User: The target is a DUF1450 domain-containing protein from Allobacillus.

Target sequence: MNPIIEFCVNNIASGSQEAFEKLEKDPSLDVIEYGCTSHCGICASFLFAIVNGEAVMADDPDELVDKVYKHLEENPLF

Starting binder sequence: SRVLHLKRIFEKNSRMLLNRLRQTEMEIRRVARALEHASHGERSALERQFAIALKHRRFLRRAMARMREENKEILKEAIEAELRD

Backbone model:
Amino acid sequence: MNPIIEFCVNNIASGSQEAFEKLEKDPSLDVIEYGCTSHCGICASFLFAIVNGEAVMADDPDELVDKVYKHLEENPLF
Amino acid sequence: SRVLHLKRIFEKNSRMLLNRLRQTEMEIRRVARALEHASHGERSALERQFAIALKHRRFLRRAMARMREENKEILKEAIEAELRD
Repeated sequence: MNPIIEFCVNNIASGSQEAFEKLEKDPSLDVIEYGCTSHCGICASFLFAIVNGEAVMADDPDELVDKVYKHLEENPLF
Repeated sequence: SRVLHLKRIFEKNSRMLLNRLRQTEMEIRRVARALEHASHGERSALERQFAIALKHRRFLRRAMARMREENKEILKEAIEAELRD
């Protein structure tokens, strides 16, 4: 099973688009956007993605991508 | 045992996907109710939200199905390995 990476559409519009597009190109990852109108403090302050149910946060898209891959190395599904 | 350890991992991953699916179902219901009361100006955005939520649910359902099949294969191999020992 590929790791599951979920991006909030509001966070994509606020700056995570580049990270979403980069991760979407990786065939080893299952990447999807989702809609949520409940804003958590994370969305107002950080770029973020949900990686296998856990939030990963960064200040810019390149950092977000690096942290997603680091999270996957440290937290394998199996 | 290794088989028992694998079953615990699979239960954790199943709960994670089921929790994400539950959240998606709640979002679908919320948007459907909002569409019942939508003004002309609100409808287009709500329809986009609904399409995104349905696609997200389909994605998670497919991930769950793949995980279930992989878990069966991994458990089968682990059981067979223990029988060889």

Advisor: All structures and binding outcomes here are predicted from modeled complexes, not measured.

User: True or false: replacing three binder residues together, R2L, M16L and K55M, weakens predicted binding.

Advisor: True, it becomes much weaker, and the candidate has no reliable placement. In the starting binder, Met16 rests on target Asn52 and Gly53, Lys55 lies against target Ile32, and Arg2 makes no lasting contact. No single replacement can be blamed, and none is kept.

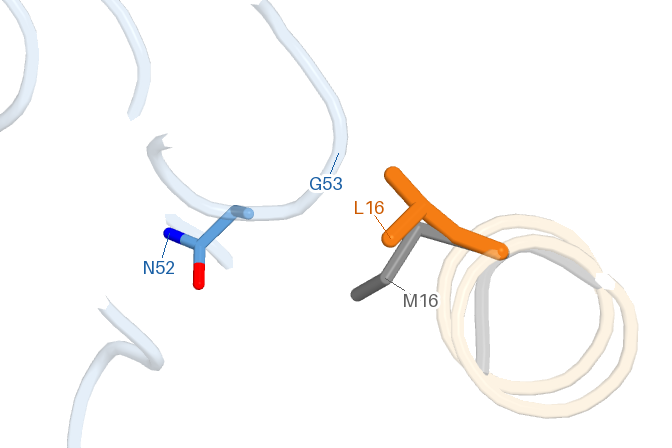
M16L near target Asn52 and Gly53, with the variant overlaid on the earlier pose, the old side chain gray, the new one orange and target residues blue. Here and below, any dashes link polar atoms that lie close in one sampled model; some don't hold up in repeat predictions, and the text doesn't count them.

User: Any binding penalty from R66K?

Advisor: Yes, a penalty is predicted. Arg66, on the binder's second helix, forms a salt bridge with target Asp30. Lysine keeps the charge but holds no contact, which suggests that arginine's reach and broad guanidinium group matter.

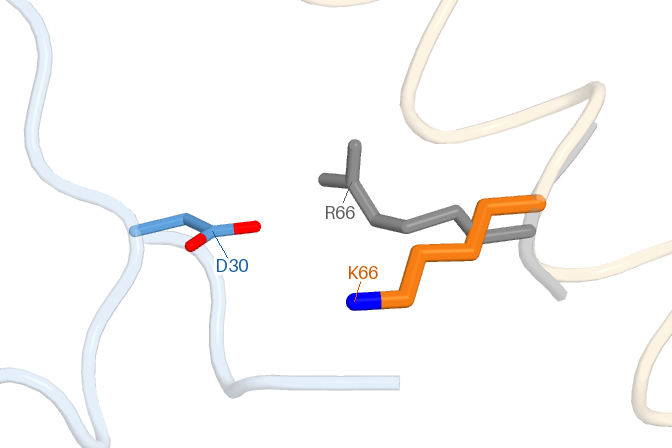
R66K beside target Asp30.

User: Judge the R66N variant: does binding to the target drop?

Advisor: Yes, predicted binding drops sharply, and the pose becomes uncertain. Asparagine is short and neutral, so it probably cannot stand in for the bridge to target Asp30. Arg66 stays.

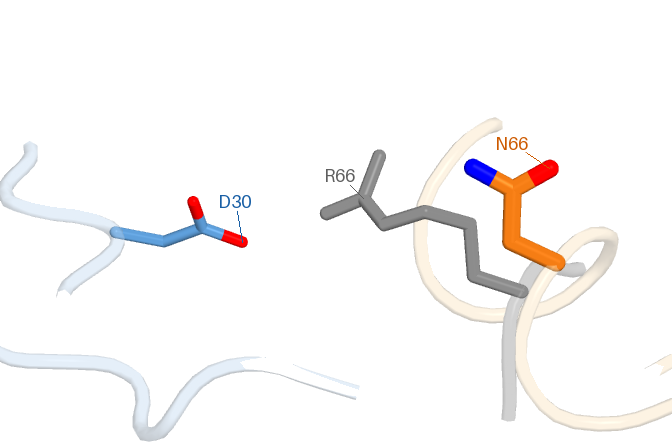
R66N beside target Asp30.

User: Is L17W tolerated without loss of affinity?

Advisor: No, much of the predicted affinity is lost. Leu17, on the binder's first helix, nestles against target Met1 and Ile4. Tryptophan yields no dependable pose, perhaps because its ring is too bulky for that spot.

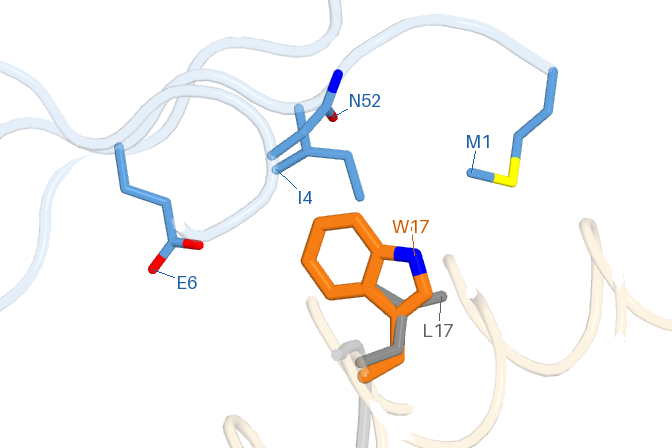
L17W with target Met1, Ile4, Glu6 and Asn52.

User: Tell me whether the F59L variant gains or loses affinity for the target.

Advisor: It loses affinity in the model. Binder Phe59 covers target Ile4, Asp30, Val31 and Ile32, while leucine reaches only Ile32. Binder Met16 also loses contact with target Gly53, and binder Lys55 with Ile32. This strand surface seems to need the broad aromatic ring.

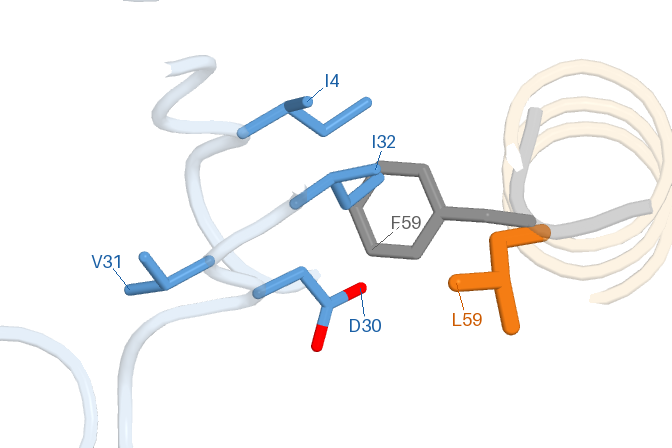
F59L with target Ile4, Asp30, Val31 and Ile32.

User: True or false: F10I makes the design a weaker binder.

Advisor: False, it is predicted to become much stronger. Phe10, on the binder's first helix, leans on target Phe78, whereas isoleucine only grazes it, so the contacts do not explain the gain. This candidate becomes the parent sequence.

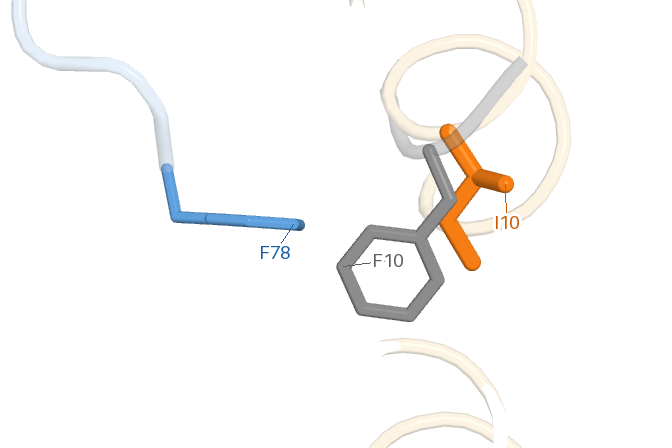
F10I beside target Phe78.

User: Any binding penalty from K55R?

Advisor: None is predicted, and no bonus either. Arginine keeps the contact that binder Lys55 has with target Ile32 and adds a salt bridge to target Glu33. The cost of shedding water may offset the new pairing. The parent sequence keeps Lys55.

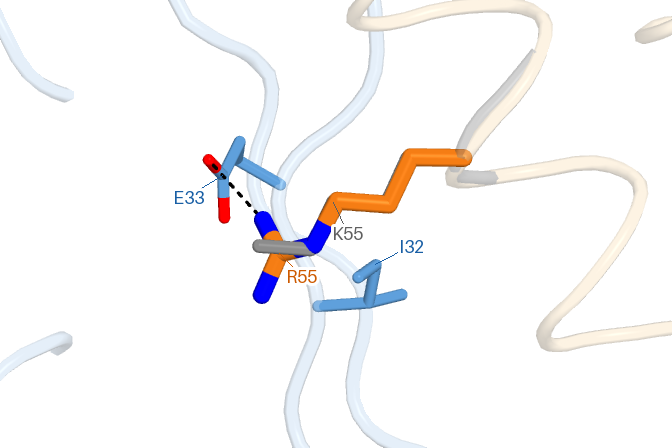
K55R with target Ile32 and Glu33.

User: Judge the M16R variant: does binding drop?

Advisor: Yes, it drops steeply in the prediction. Binder Met16 sits on the target loop at Asn52 and Gly53. Arginine keeps Gly53 but trades Asn52 for a salt bridge with target Glu54, and binder Arg20 picks up Gly53. The added contacts do not account for the loss, though this loop may prefer an uncharged partner.

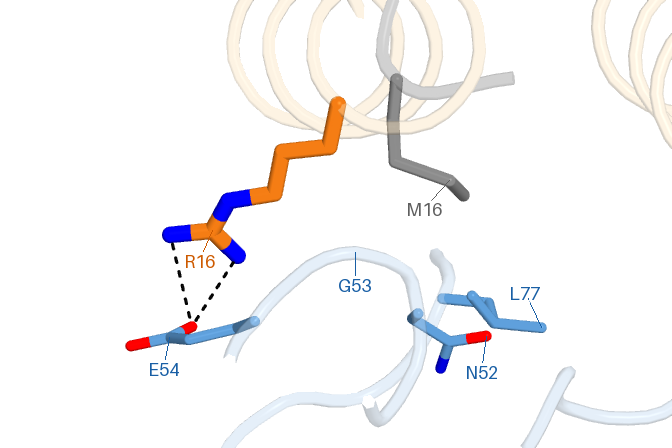
M16R with target Asn52, Gly53, Glu54 and Leu77.

User: Is N71E tolerated without loss of affinity?

Advisor: No, a large loss is predicted. Asn71, on the binder's second helix, just brushes target Phe78, while glutamate presses against it. A negative charge may be a poor neighbor for that nonpolar ring.

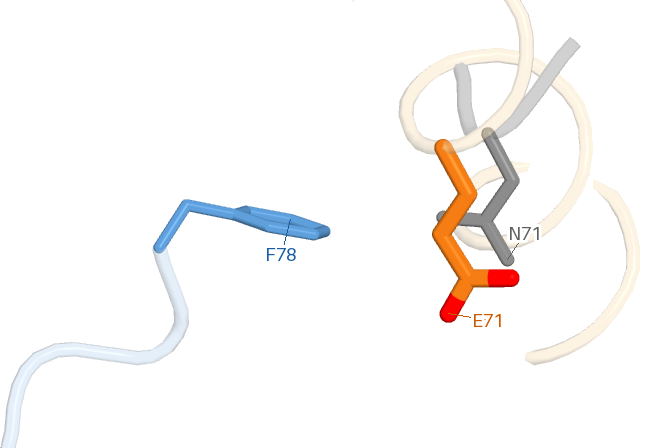
N71E beside target Phe78.

User: Does the E27I variant gain or lose affinity?

Advisor: It loses a great deal of predicted affinity. Glu27, on the binder's first helix, lies against target Thr37. Isoleucine only skims Gly35 and Thr37, and it may be too short and nonpolar for this target loop.

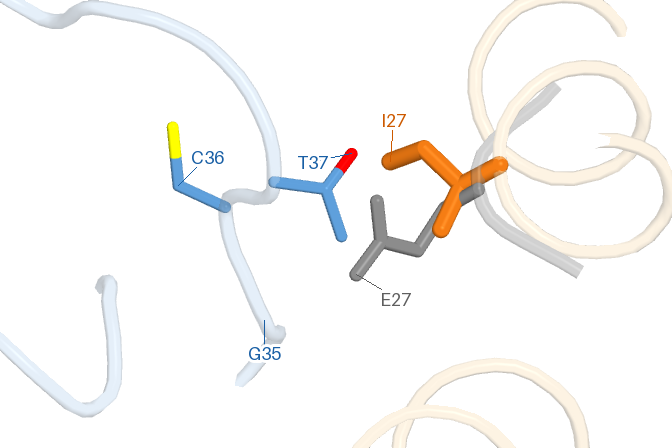
E27I with target Gly35, Cys36 and Thr37.

User: True or false: Q49L weakens binding.

Advisor: False, modeled binding becomes stronger. Gln49, on the binder's second helix, has no persistent contact, while leucine lightly touches target Val9, Gly35 and Thr37. A little nonpolar cover may help, as may leucine's preference for helices. Leu49 joins Ile10 in the parent sequence.

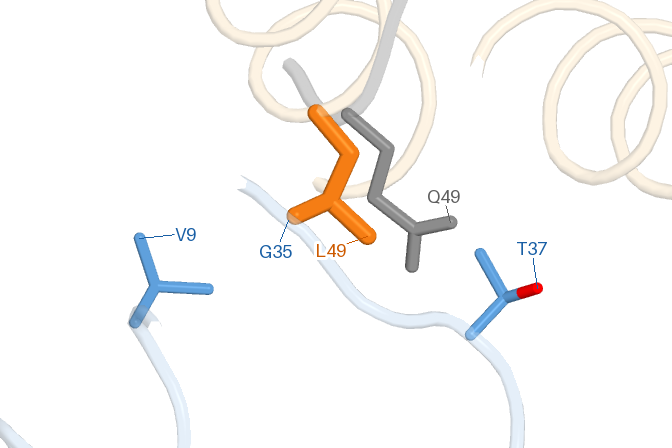
Q49L with target Val9, Gly35 and Thr37.

User: Any binding penalty from H56Y?

Advisor: Yes, a heavy one is predicted. Binder His56 hydrogen-bonds to target Glu6 while lying against target Ile32 and Tyr34. With tyrosine, the complex cannot be modeled with confidence. The longer side chain probably cannot combine that fit with the hydrogen bond.

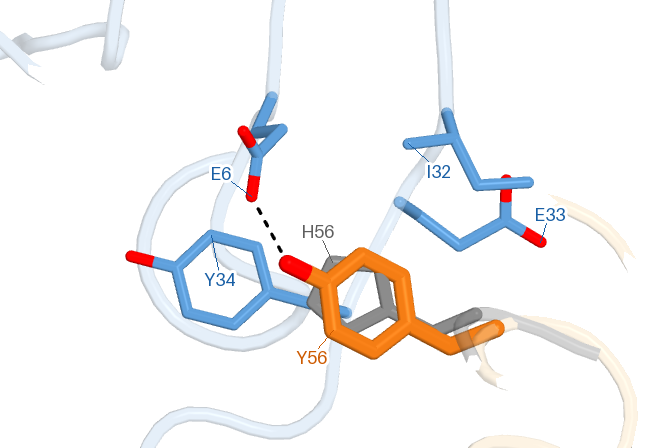
H56Y with target Glu6, Ile32, Glu33 and Tyr34.

User: Judge the E27Y variant: does binding drop?

Advisor: Yes, predicted binding drops. In the current parent sequence, Glu27 touches target Gly35 and hydrogen-bonds to its backbone. Tyrosine keeps the touch but loses the bond. Together with the isoleucine result, this suggests that the loop favors a flexible hydrogen-bond acceptor.

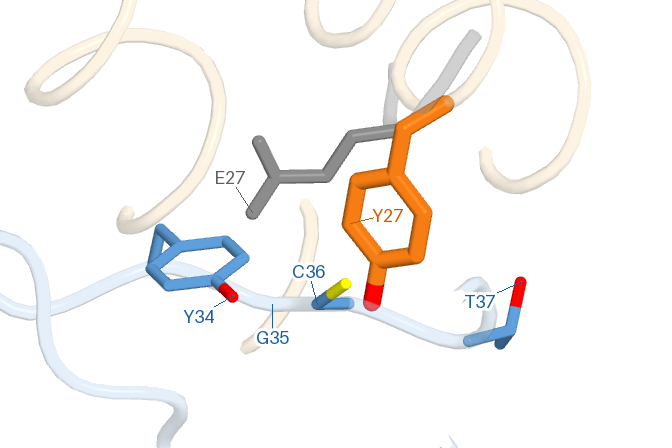
E27Y with target Tyr34, Gly35, Cys36 and Thr37.

User: Is E70L tolerated without loss of affinity?

Advisor: No, computed affinity falls sharply, and no trustworthy pose emerges. Binder Glu70 rests against target Met1 and hydrogen-bonds to its backbone. Leucine's side chain cannot make that bond, which likely helps anchor the start of the target chain.

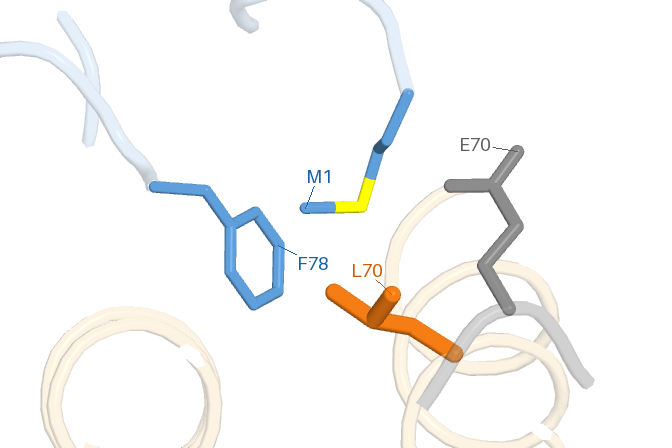
E70L near target Met1 and Phe78, with the variant overlaid on the earlier pose.

User: Tell me whether the variant combining K12R, A53S and I74R gains or loses affinity.

Advisor: It gains predicted affinity. Neither Lys12 nor Ala53 of the binder holds a contact, but Arg12 hydrogen-bonds to the backbone of target Leu77, and Ser53 grazes target Gly35. Arg74 lies on target Phe78, as Ile74 does. Elsewhere, binder Leu6 reaches Phe78, and binder Glu27 gains hydrogen bonds to target Thr37, including its backbone. The credit cannot be divided, and all three replacements enter the parent sequence.

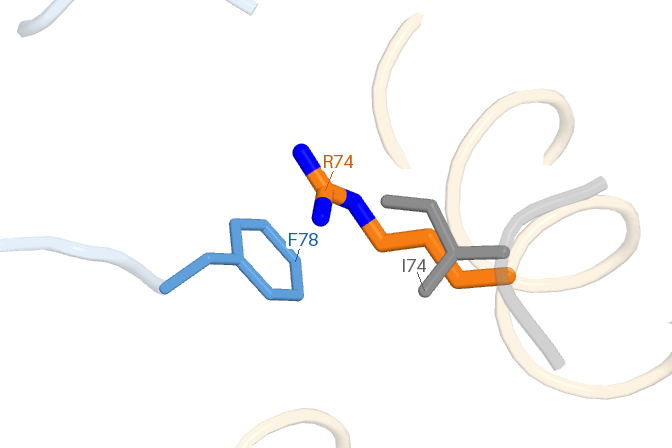
I74R beside target Phe78.

User: True or false: H56W makes the design a weaker binder.

Advisor: True, it is predicted to be far weaker, with no convincing placement. As with tyrosine, a larger ring replaces the histidine that bonds to target Glu6 and fits against Ile32 and Tyr34. The site appears to need histidine's compact shape.

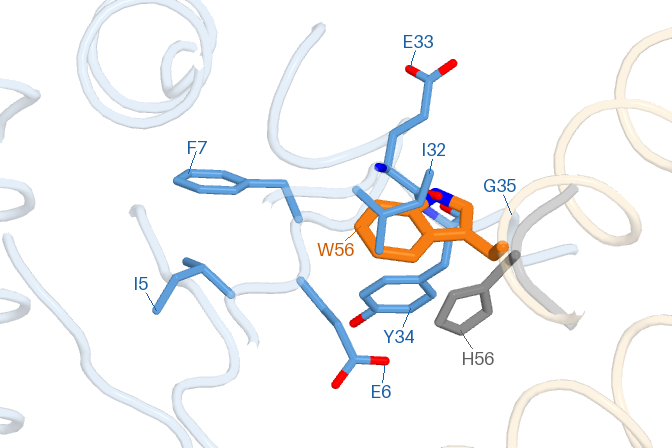
H56W near target Glu6, Ile32 and Tyr34, with the variant overlaid on the earlier pose.

User: Any binding penalty from R30Q?

Advisor: None in the prediction, and no bonus either. Binder Arg30 hydrogen-bonds to target Thr37 in the starting design but hardly reaches it in the parent sequence. Glutamine restores a hydrogen bond without a clear benefit, so Arg30 stays.

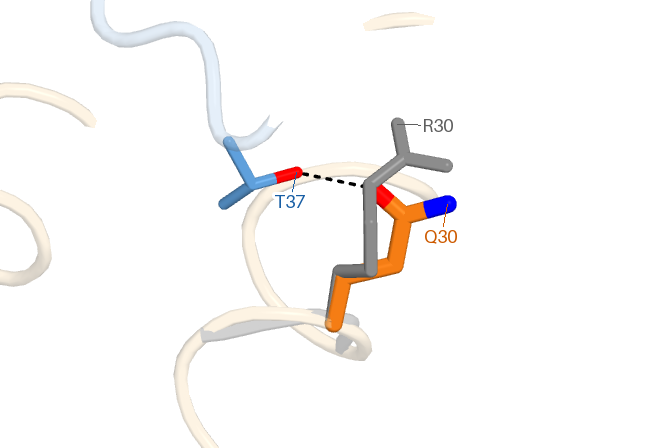
R30Q beside target Thr37.

User: Which design comes out best overall?

Advisor: The one carrying F10I, K12R, Q49L, A53S and I74R. It has a confidently modeled interface and is predicted to bind far better than the starting binder.

Final sequence: SRVLHLKRIIERNSRMLLNRLRQTEMEIRRVARALEHASHGERSALERLFAISLKHRRFLRRAMARMREENKERLKEAIEAELRD

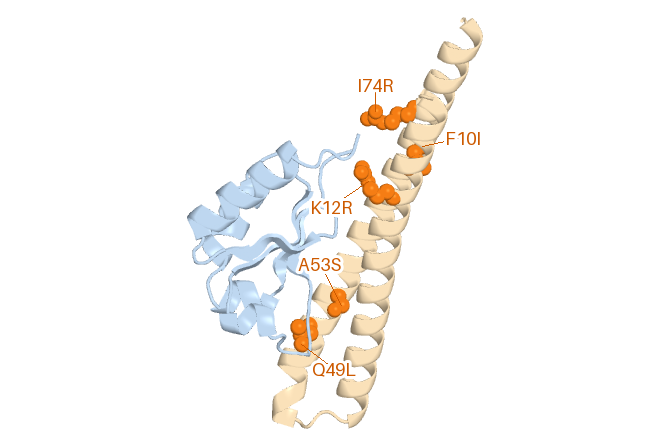
The whole final complex, with the target pale blue, the binder pale orange and the side chains that differ from the start as orange spheres.

User: What does this target want from a binder?

Advisor: The predictions favor two helices laid across the target's strands, with well-fitted side chains at the center. On the binder, that means aromatic Phe59 over target Ile4 and Asp30 to Ile32, compact His56 bonded to target Glu6, and medium-sized, nonpolar Leu17 against Ile4. Binder Met16 covers target Asn52 and Gly53. Binder Arg20 also pairs with Glu6, and binder Ile52 lies on target Val9, Glu33 and Tyr34, though neither is varied here.

Around that center, the models favor specific polar partners: binder Arg66 for target Asp30, binder Glu70 for the backbone of target Met1, and binder Glu27 for the target's Gly35 to Thr37 loop. The predicted gains come from the edges, with isoleucine at binder position 10, leucine at 49, and Arg12, Ser53 and Arg74 as a group.

The predictions argue against larger rings at binder positions 17 and 56, leucine at 59, shorter side chains at 66, hydrophobic replacements at 27 and 70, arginine at 16 and glutamate at 71. An extra salt bridge or hydrogen bond, as at 55 or 30, does not by itself improve predicted binding.